Reshaping a minibinder against a cupin barrel protein

Our starting design is a 63-residue minibinder that lays three helices and a short tail against a Cupin 2 conserved barrel domain protein from Actinomycetota.

The target: MPENIPLSGRDVAVAPSVRRWRRVVTGLDADGRSTVVSDAPCPHVQVVADAPTFAMTDFWRHEKVPVDNAGTADDGLGGPAEISPPAEGSVLRIVEFPPDEHWDTDGGERRARMFHSTASLDYAIVLRGSIWSVLDADERELTEGDVLVQRGTRHRWSNRSGAPCQVAFVLIGGSAV

The starting binder: MKRKFDDNGYLTEDKVFDLFSEAKRSNGSGDPDIAAREIVEKYGHLLSPERRQLLRLIQMYQI

Computed backbone of the complex, before any changes:
């Protein structure tokens, strides 16, 4: 067996019910005039938890600031998918969170073990539905239009509703807390 | 004391969680992709298909 065997032993297709997101990218034409250089469904979609309804879509990744806008529109997403943003850059991502029972099929035991933190500053905007941000000492339900600023804190996500929740994230590399 | 191995000689679910937490803490950045790769590299032969799925869940849930 190869030494670096893939973690999942199964291909899991993203469910048809998962929303696909249009990505429009601007740039310069051959004459240096501003234009649209890509307009298509975003191609970088992945199943998060081997549950077909739990998916993330990555739109853009840059390694550092200031961002290099010269040259071709390279979205930085050509390599293996990465959860964390670059330490000096960012990722734009939308996550579709299904109801918890779609991925937590073990009576809620796994859910309690899923607290985590990332060395990042995260802007999270709820696009549709409801999600709970669960922290060590508190929790808040977030609904459409609500904004969370997550400052590298230990947390987990809980969709306690019966419907999917779609959240846009900007993950900015930062220090660990 | 928590069991490291199940009756088939594979890492238990509790041990997969614990190893991931340790790997994430020890890699300096807390990068979950690095943590998952280190566990596969060190323990891949002890991961049943179900434990590989669990490790992937833990990694990807680090949203």
């Amino acid at each position: 067996m190869p030494e670096n065997i893939p973690l999942s032993g199964r291909d899991v297709a993203v469910a048809p019910s998962v929303r696909r997101w249009r990505r429009v990218v601007t740039g310069l034409d051959a004459d240096g005039r501003s234009t649209v250089v890509s307009d298509a469904p975003c191609p970088h979609v992945q199943v998060v938890a081997d549950a077909p309804t739990f998916a993330m879509t990555d739109f853009w990744r840059h390694e550092k600031v200031p961002v290099d806008n010269a040259g071709t529109a390279d979205d930085g997403l050509g390599g293996p998918a990465e959860i964390s943003p670059p330490a000096e850059g960012s990722v734009l991502r939308i996550v579709e969170f299904p109801p918890d029972e779609h991925w937590d099929t073990d009576g809620g035991e796994r859910r309690a073990r899923m607290f985590h933190s990332t060395a990042s500053l995260d802007y999270a905007i709820v696009l549709r539905g409801s999600i709970w941000s669960v922290l060590d000492a508190d929790e808040r339900e977030l609904t459409e239009g609500d904004v969370l600023v997550q400052r590298g804190t230990r947390h987990r996500w809980s969709n306690r509703s019966g419907a999917p929740c779609q959240v846009a994230f900007v993950l900015i590399g930062g220090s660990a807390v | 004391m928590k069991r490291k191995f199940d009756d088939n000689g594979y890492l238990t679910e509790d041990k997969v969680f614990d190893l991931f937490s340790e790997a994430k803490r020890s890699n300096g950045s807390g990068d979950p992709d690095i943590a998952a790769r280190e566990i596969v590299e060190k323990y891949g032969h002890l991961l049943s298909p179900e434990r590989r799925q669990l490790l992937r869940l833990i990694q990807m849930y680090q949203i």

The binder's first helix offers Glu13, Asp14 and Asp18 to the target's Arg110 and Arg113. Its second helix meets the target loop around Ile83, and its third runs from the target's Leu7 toward Trp103 and Met114. The tail ends in Ile63, against the target's barrel strands.

Every structure and every effect on binding here is computed by a structure prediction model, and none is measured. Each mutant is built on the best design so far, the incumbent, and compared with it.

We begin with Gln62 to Lys together with Ile63 to Met. Gln62 rests on the target's His116, while Ile63 packs on target Val95 and Phe169 and hydrogen bonds through its backbone to target His116, His155 and Trp157. Predicted binding worsens sharply. No reliable pose emerges, and we cannot tell which substitution is responsible.

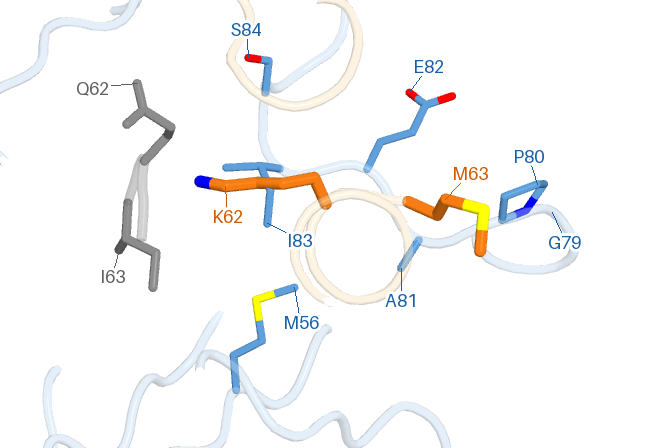
Gln62 to Lys and Ile63 to Met, overlaid on the incumbent's pose near target Met56 and Gly79 to Ser84, with old side chains gray, new ones orange and target residues blue. Throughout, dashed lines are the polar contacts of just the one model drawn; the text follows the consensus of the predictions, so the two can differ.

Now take Gln59 to Tyr, in the third helix, where the glutamine only grazes the target's Leu7 and Ile83. The calculation suggests much better binding. Tyrosine packs on both residues and hydrogen bonds to the backbone of target Ala81, so its ring probably fills a hydrophobic gap that glutamine left open. This mutant becomes the incumbent.

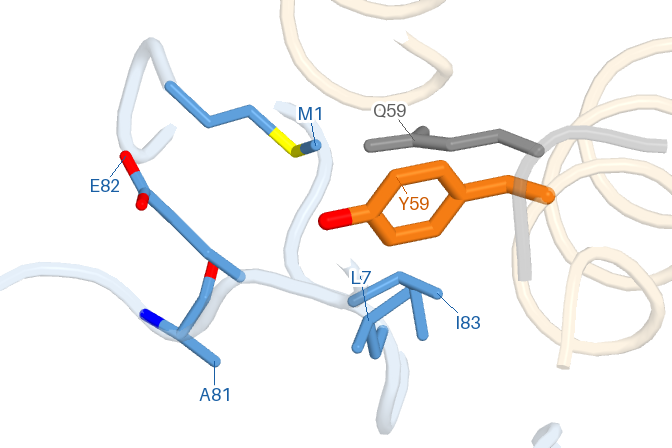
Gln59 to Tyr, with target Leu7, Ala81 and Ile83.

Asp31 to Asn changes a loop residue that just brushes the target's Ser84. My read of the prediction is probably no real difference in affinity. Asparagine makes the same faint contact, suggesting that the charge matters little here. We keep Asp31.

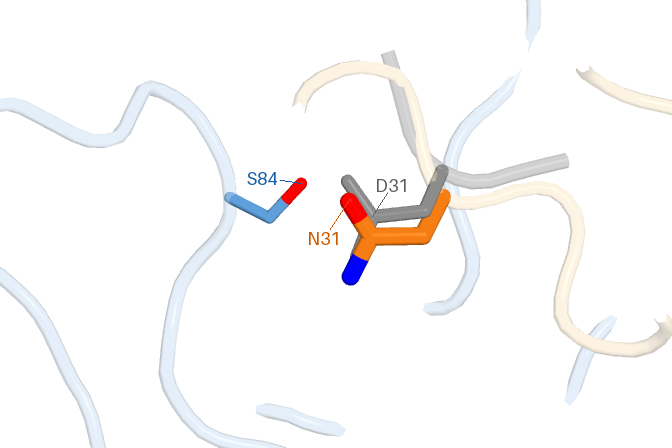
Asp31 to Asn, with target Ser84.

Arg37 to Asp reverses a charge in the second helix, where arginine lightly touches the target's Pro2 and Glu82. In modelled binding, this makes the binder inferior to the incumbent. Aspartate finds no stable partner on the target, and a negative charge may be unwelcome near that glutamate.

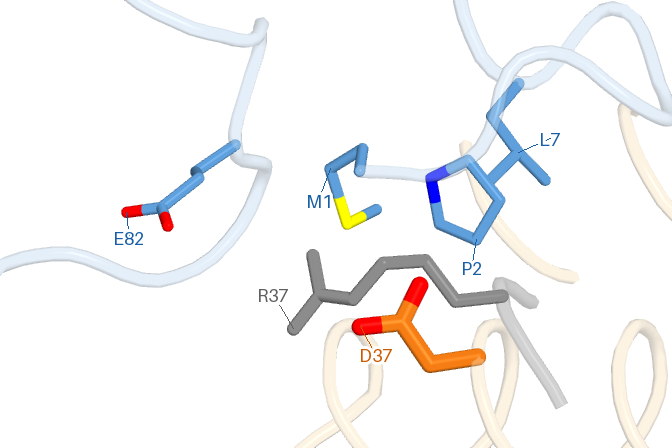
Arg37 to Asp, with target Pro2, Leu7 and Glu82.

Next is Glu13 to Ile. The glutamate packs on the target's Arg110 and forms a salt bridge with it, but also sits near the like charge of target Asp106. Predicted affinity comes out behind. Isoleucine hardly reaches Arg110, so the salt bridge seems worth more than any relief from repulsion.

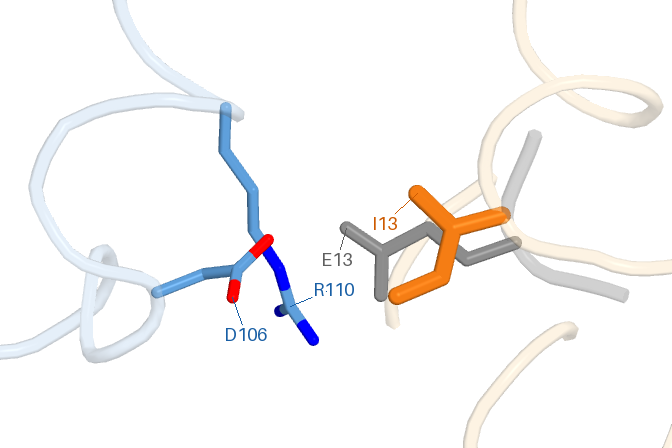
Glu13 to Ile, with target Asp106 and Arg110.

Leu54 to Ile swaps isomers in the third helix, at a position in light contact with the target's Arg110. The computed result is weaker binding. That contact is unchanged, but the binder's Leu57 and Met60 both come off target Phe54. Isoleucine branches close to the backbone and may nudge the helix out of its preferred fit.

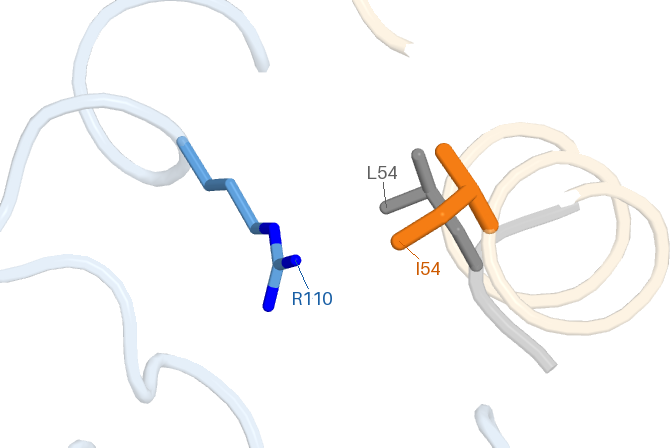
Leu54 to Ile, with target Arg110.

Consider Glu13 to Leu with Asp33 to Glu. Glu13 holds the salt bridge to target Arg110. Asp33, in the second helix, packs on target Glu82 and Ile83 and hydrogen bonds to the backbone of Ile83 and to both backbone and side chain of target Ser84. Predicted binding worsens greatly, and the model cannot place the binder with confidence. Two polar anchors are disturbed at once, so their shares are unknown.

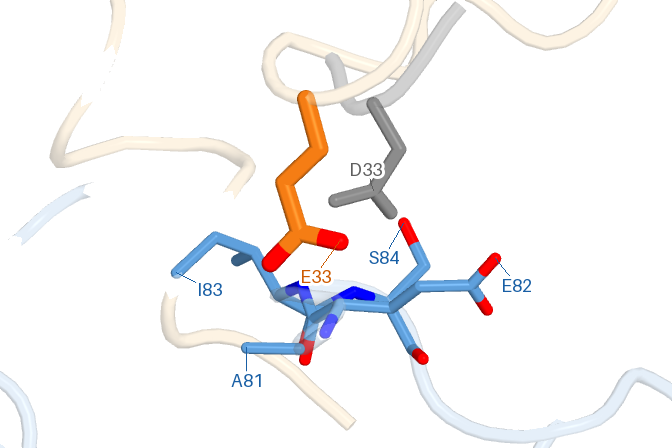
Asp33 to Glu, overlaid on the incumbent's pose, with target Ala81 to Ser84.

Another mutant pairs Asp33 to Glu with Tyr59 to Val. Both old residues hold the target's Ile83 loop, and the tyrosine also covers target Leu7. The calculation suggests far poorer binding. Glutamate merely skims the loop, without aspartate's hydrogen bonds, and valine only grazes Ile83. One is plausibly too long and the other too small, though neither is tested alone.

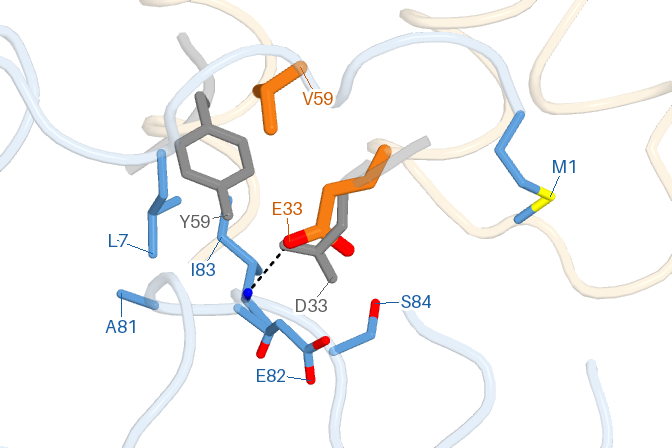
Asp33 to Glu and Tyr59 to Val, with target Leu7 and Ala81 to Ser84.

Ile63 to Asp changes the terminal residue that packs on the target's Val95 and Phe169. Here the prediction reads as a large loss in affinity. There is no dependable pose to inspect, but burying a carboxylate among hydrophobic side chains would be costly, which is the likely explanation.

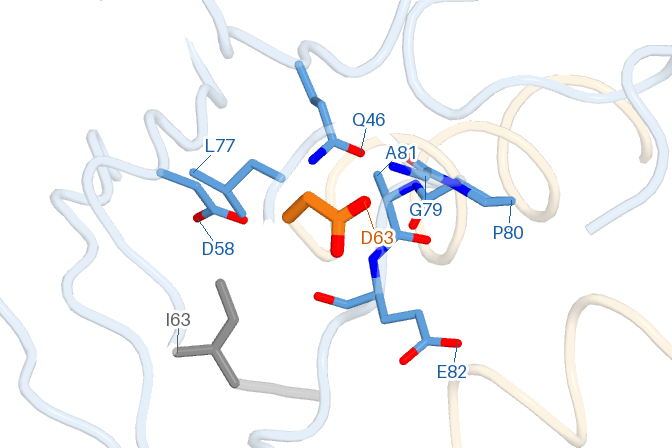
Ile63 to Asp, overlaid on the incumbent's pose, with target Gln46, Asp58, Leu77 and Gly79 to Glu82.

Phe17 to Tyr adds a hydroxyl to a first-helix ring that lies across the target's Arg110, Arg113 and Met114. This is expected to make the binder inferior to the incumbent. Tyrosine keeps only Arg113, and the binder's Glu13 also stops packing on Arg110. Perhaps the hydroxyl has no comfortable place there and displaces the ring.

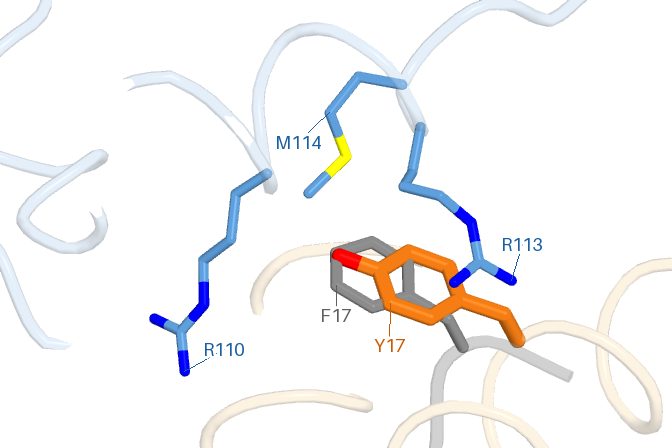
Phe17 to Tyr, with target Arg110, Arg113 and Met114.

Gln53 to Thr shortens a third-helix side chain that rests on the target's Asp50. Computed affinity comes out even. Threonine packs on the same aspartate, so a smaller polar residue appears adequate, and the incumbent stays.

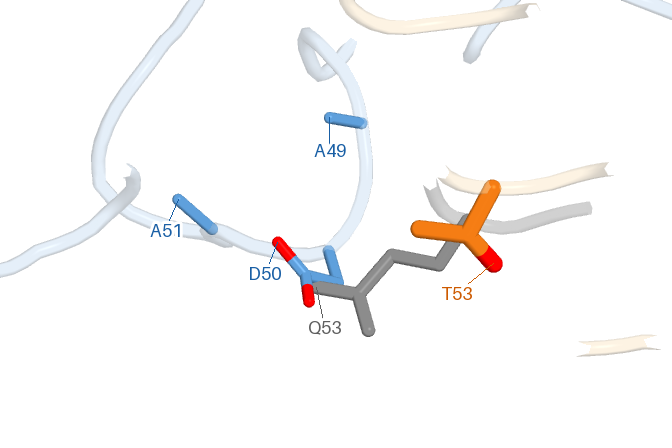
Gln53 to Thr, with target Ala49, Asp50 and Ala51.

Now comes Tyr61 to Val with Ile63 to Asn. Tyr61 packs among the target's Phe54, Trp103, Met114 and Trp157 and hydrogen bonds to target His116 and Trp157, while Ile63 sits on target Val95 and Phe169. Computed binding is much weaker, with no trustworthy pose. Losing the ring or putting an amide in a hydrophobic pocket could each account for it.

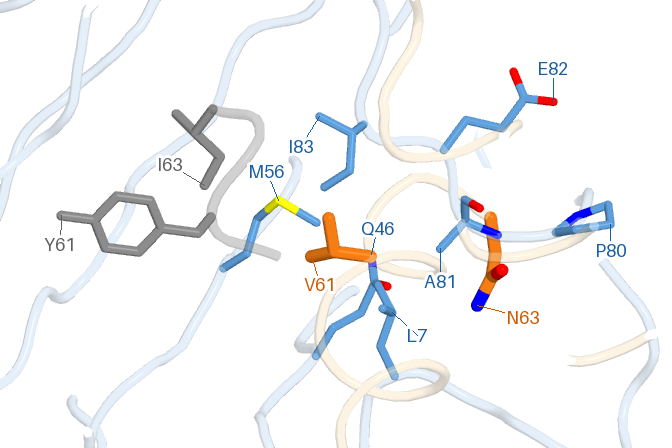
Tyr61 to Val and Ile63 to Asn, overlaid on the incumbent's pose, with target Leu7, Gln46, Met56 and Pro80 to Ile83.

Val40 to Leu slightly enlarges a second-helix residue that packs on the target's Ile5. Predicted binding falls steeply, and the model settles on no convincing complex. Leucine may crowd this spot or the binder's own core, but the contacts do not explain so large an effect.

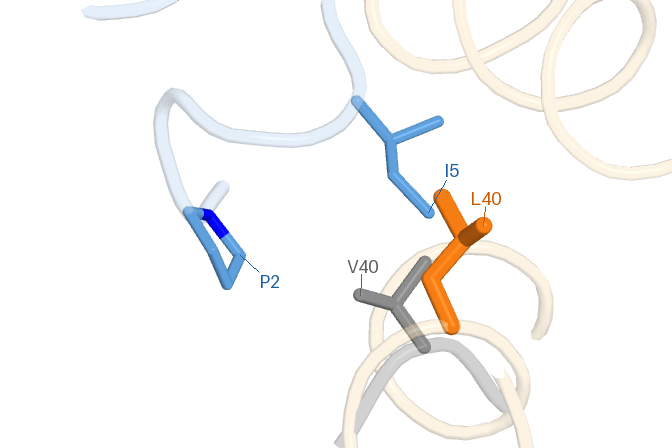
Val40 to Leu, overlaid on the incumbent's pose, with target Pro2 and Ile5.

With Asp33 to Ser, we alter only the residue that hydrogen bonds to the target's Ile83 and Ser84. The calculation points to far poorer binding. The pose shifts: serine bonds to the backbone of target Ala81, the binder's Asp31 takes over at the Ile83 backbone, and its Asp18 loses the salt bridge to target Arg113. That an aspartate moves in suggests this loop favors a carboxylate, despite the neighboring target Glu82.

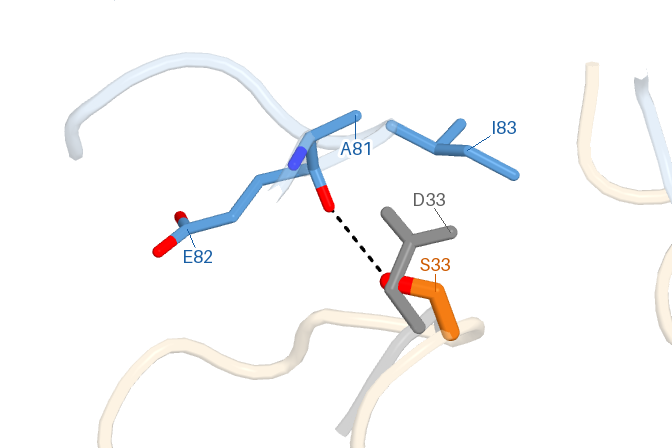
Asp33 to Ser, with the old binder overlaid on the new pose, and target Ala81, Glu82 and Ile83.

Asp33 to Pro puts a rigid ring at that same point of contact with target Glu82, Ile83 and Ser84. My reading of the model is probably a large loss in affinity. No credible pose appears. Proline's side chain cannot hydrogen bond, so, like serine and glutamate, it presumably fails to reproduce aspartate's grip.

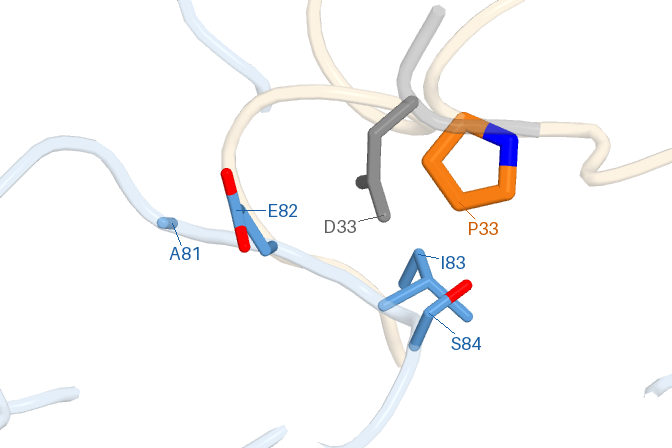
Asp33 to Pro, overlaid on the incumbent's pose, with target Ala81 to Ser84.

Gln53 to Tyr brings an aromatic ring to the position resting on target Asp50. In predicted binding, the mutant ranks below the incumbent. Tyrosine still packs on Asp50, but the binder's Glu13, Pro32 and Leu57 lose their packing on target Arg110, Ile83 and Phe54, respectively. Since threonine is tolerated, the added bulk may be unsettling the wider fit.

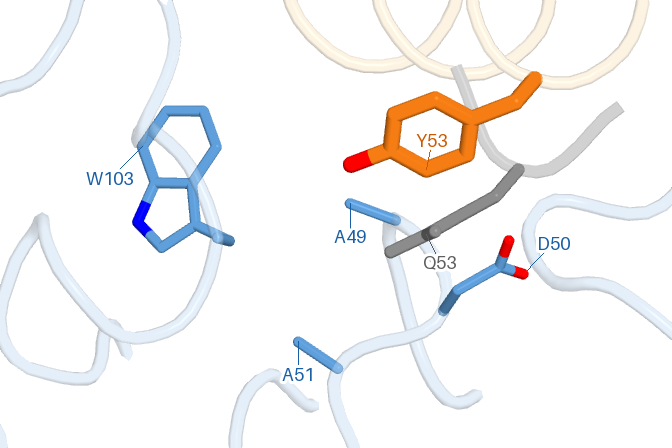
Gln53 to Tyr, with target Ala49, Asp50, Ala51 and Trp103.

Arg56 to Ile replaces a long, charged third-helix residue that loosely brushes the target's Ile5, Pro6, Leu7, Gly9, Val48 and Ala49. Predicted affinity comes out ahead. Isoleucine packs on Leu7, and the binder's Val40 joins it there. A compact hydrophobic group probably suits this largely nonpolar patch better than a flexible cation does. The new incumbent carries Ile56 and Tyr59.

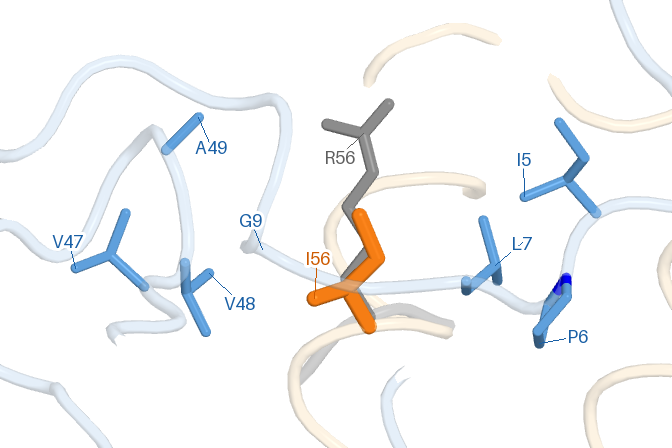
Arg56 to Ile, with target Ile5, Pro6, Leu7, Val48 and Ala49.

Leu54 to Tyr enlarges a residue that now packs on the target's Arg110. The computed outcome is much weaker binding, without a well-defined pose. Taken with the isoleucine result, this suggests a space that fits leucine's shape and accepts neither a different branch point nor a ring.

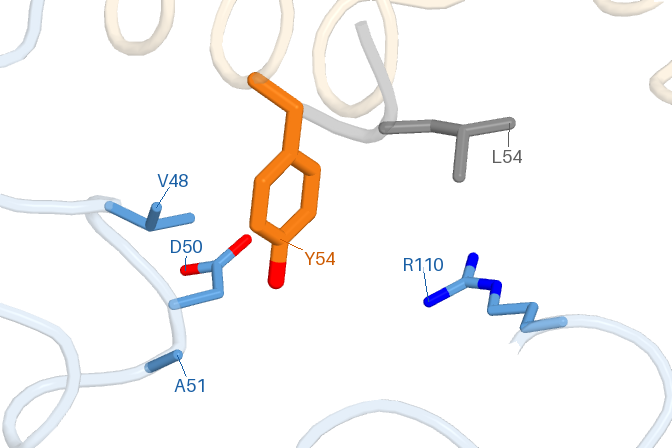
Leu54 to Tyr, overlaid on the incumbent's pose, with target Val48, Asp50, Ala51 and Arg110.

Take Gln53 to Asn together with Ile63 to Phe. Gln53 rests on target Asp50, and Ile63 now packs on target Met56, Val95 and Phe97. Predicted binding improves. Asparagine adds a hydrogen bond to Asp50 and packing on target Ala49. Phenylalanine keeps the isoleucine's contacts, including its backbone hydrogen bonds, and also reaches target Trp157 and Phe169. A new polar link and a fuller pocket could both help, and the credit cannot be divided. Both substitutions are kept.

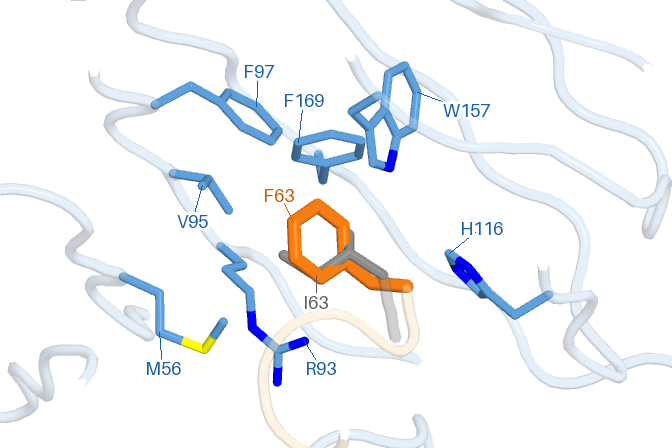
Ile63 to Phe, with target Met56, Val95, Phe97, Trp157 and Phe169.

That mutant is the best design overall. It carries Gln53 to Asn, Arg56 to Ile, Gln59 to Tyr and Ile63 to Phe, and it is predicted to bind far better than the start, with a confidently modelled interface.

The final binder: MKRKFDDNGYLTEDKVFDLFSEAKRSNGSGDPDIAAREIVEKYGHLLSPERRNLLILIYMYQF

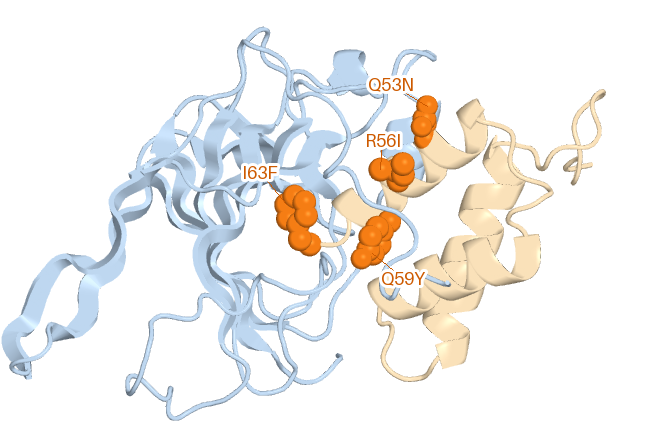
The final complex, with the target pale blue, the binder pale orange and the side chains that differ from the start as orange spheres.

So what does this target want? The predictions favor a hydrophobic face along the binder's third helix and tail. Ile56 covers target Leu7, Tyr59 spans target Leu7 and Ile83, and Tyr61 sits among the target's aromatic residues, with the binder's Leu57 and Met60 packed alongside. Binder position 63 suits isoleucine or phenylalanine, with its backbone bonded to target His116, His155 and Trp157. Methionine there appears only in a double mutant that fares badly, so hydrophobicity alone is no guarantee.

Around that face, the predictions favor well-placed polar groups on the binder: aspartate at 33 for the target's Ile83 and Ser84, glutamate at 13 for target Arg110, and a modest polar side chain at 53 for target Asp50. The binder's Asp14 and Asp18 pair with target Arg113, though neither is tested. The predictions argue against negative charge at binder positions 37 and 63 and against large rings at 53 and 54. They also favor leaving the binder's Phe17, Val40 and Leu54 as they are, since even close chemical relatives lower the computed affinity.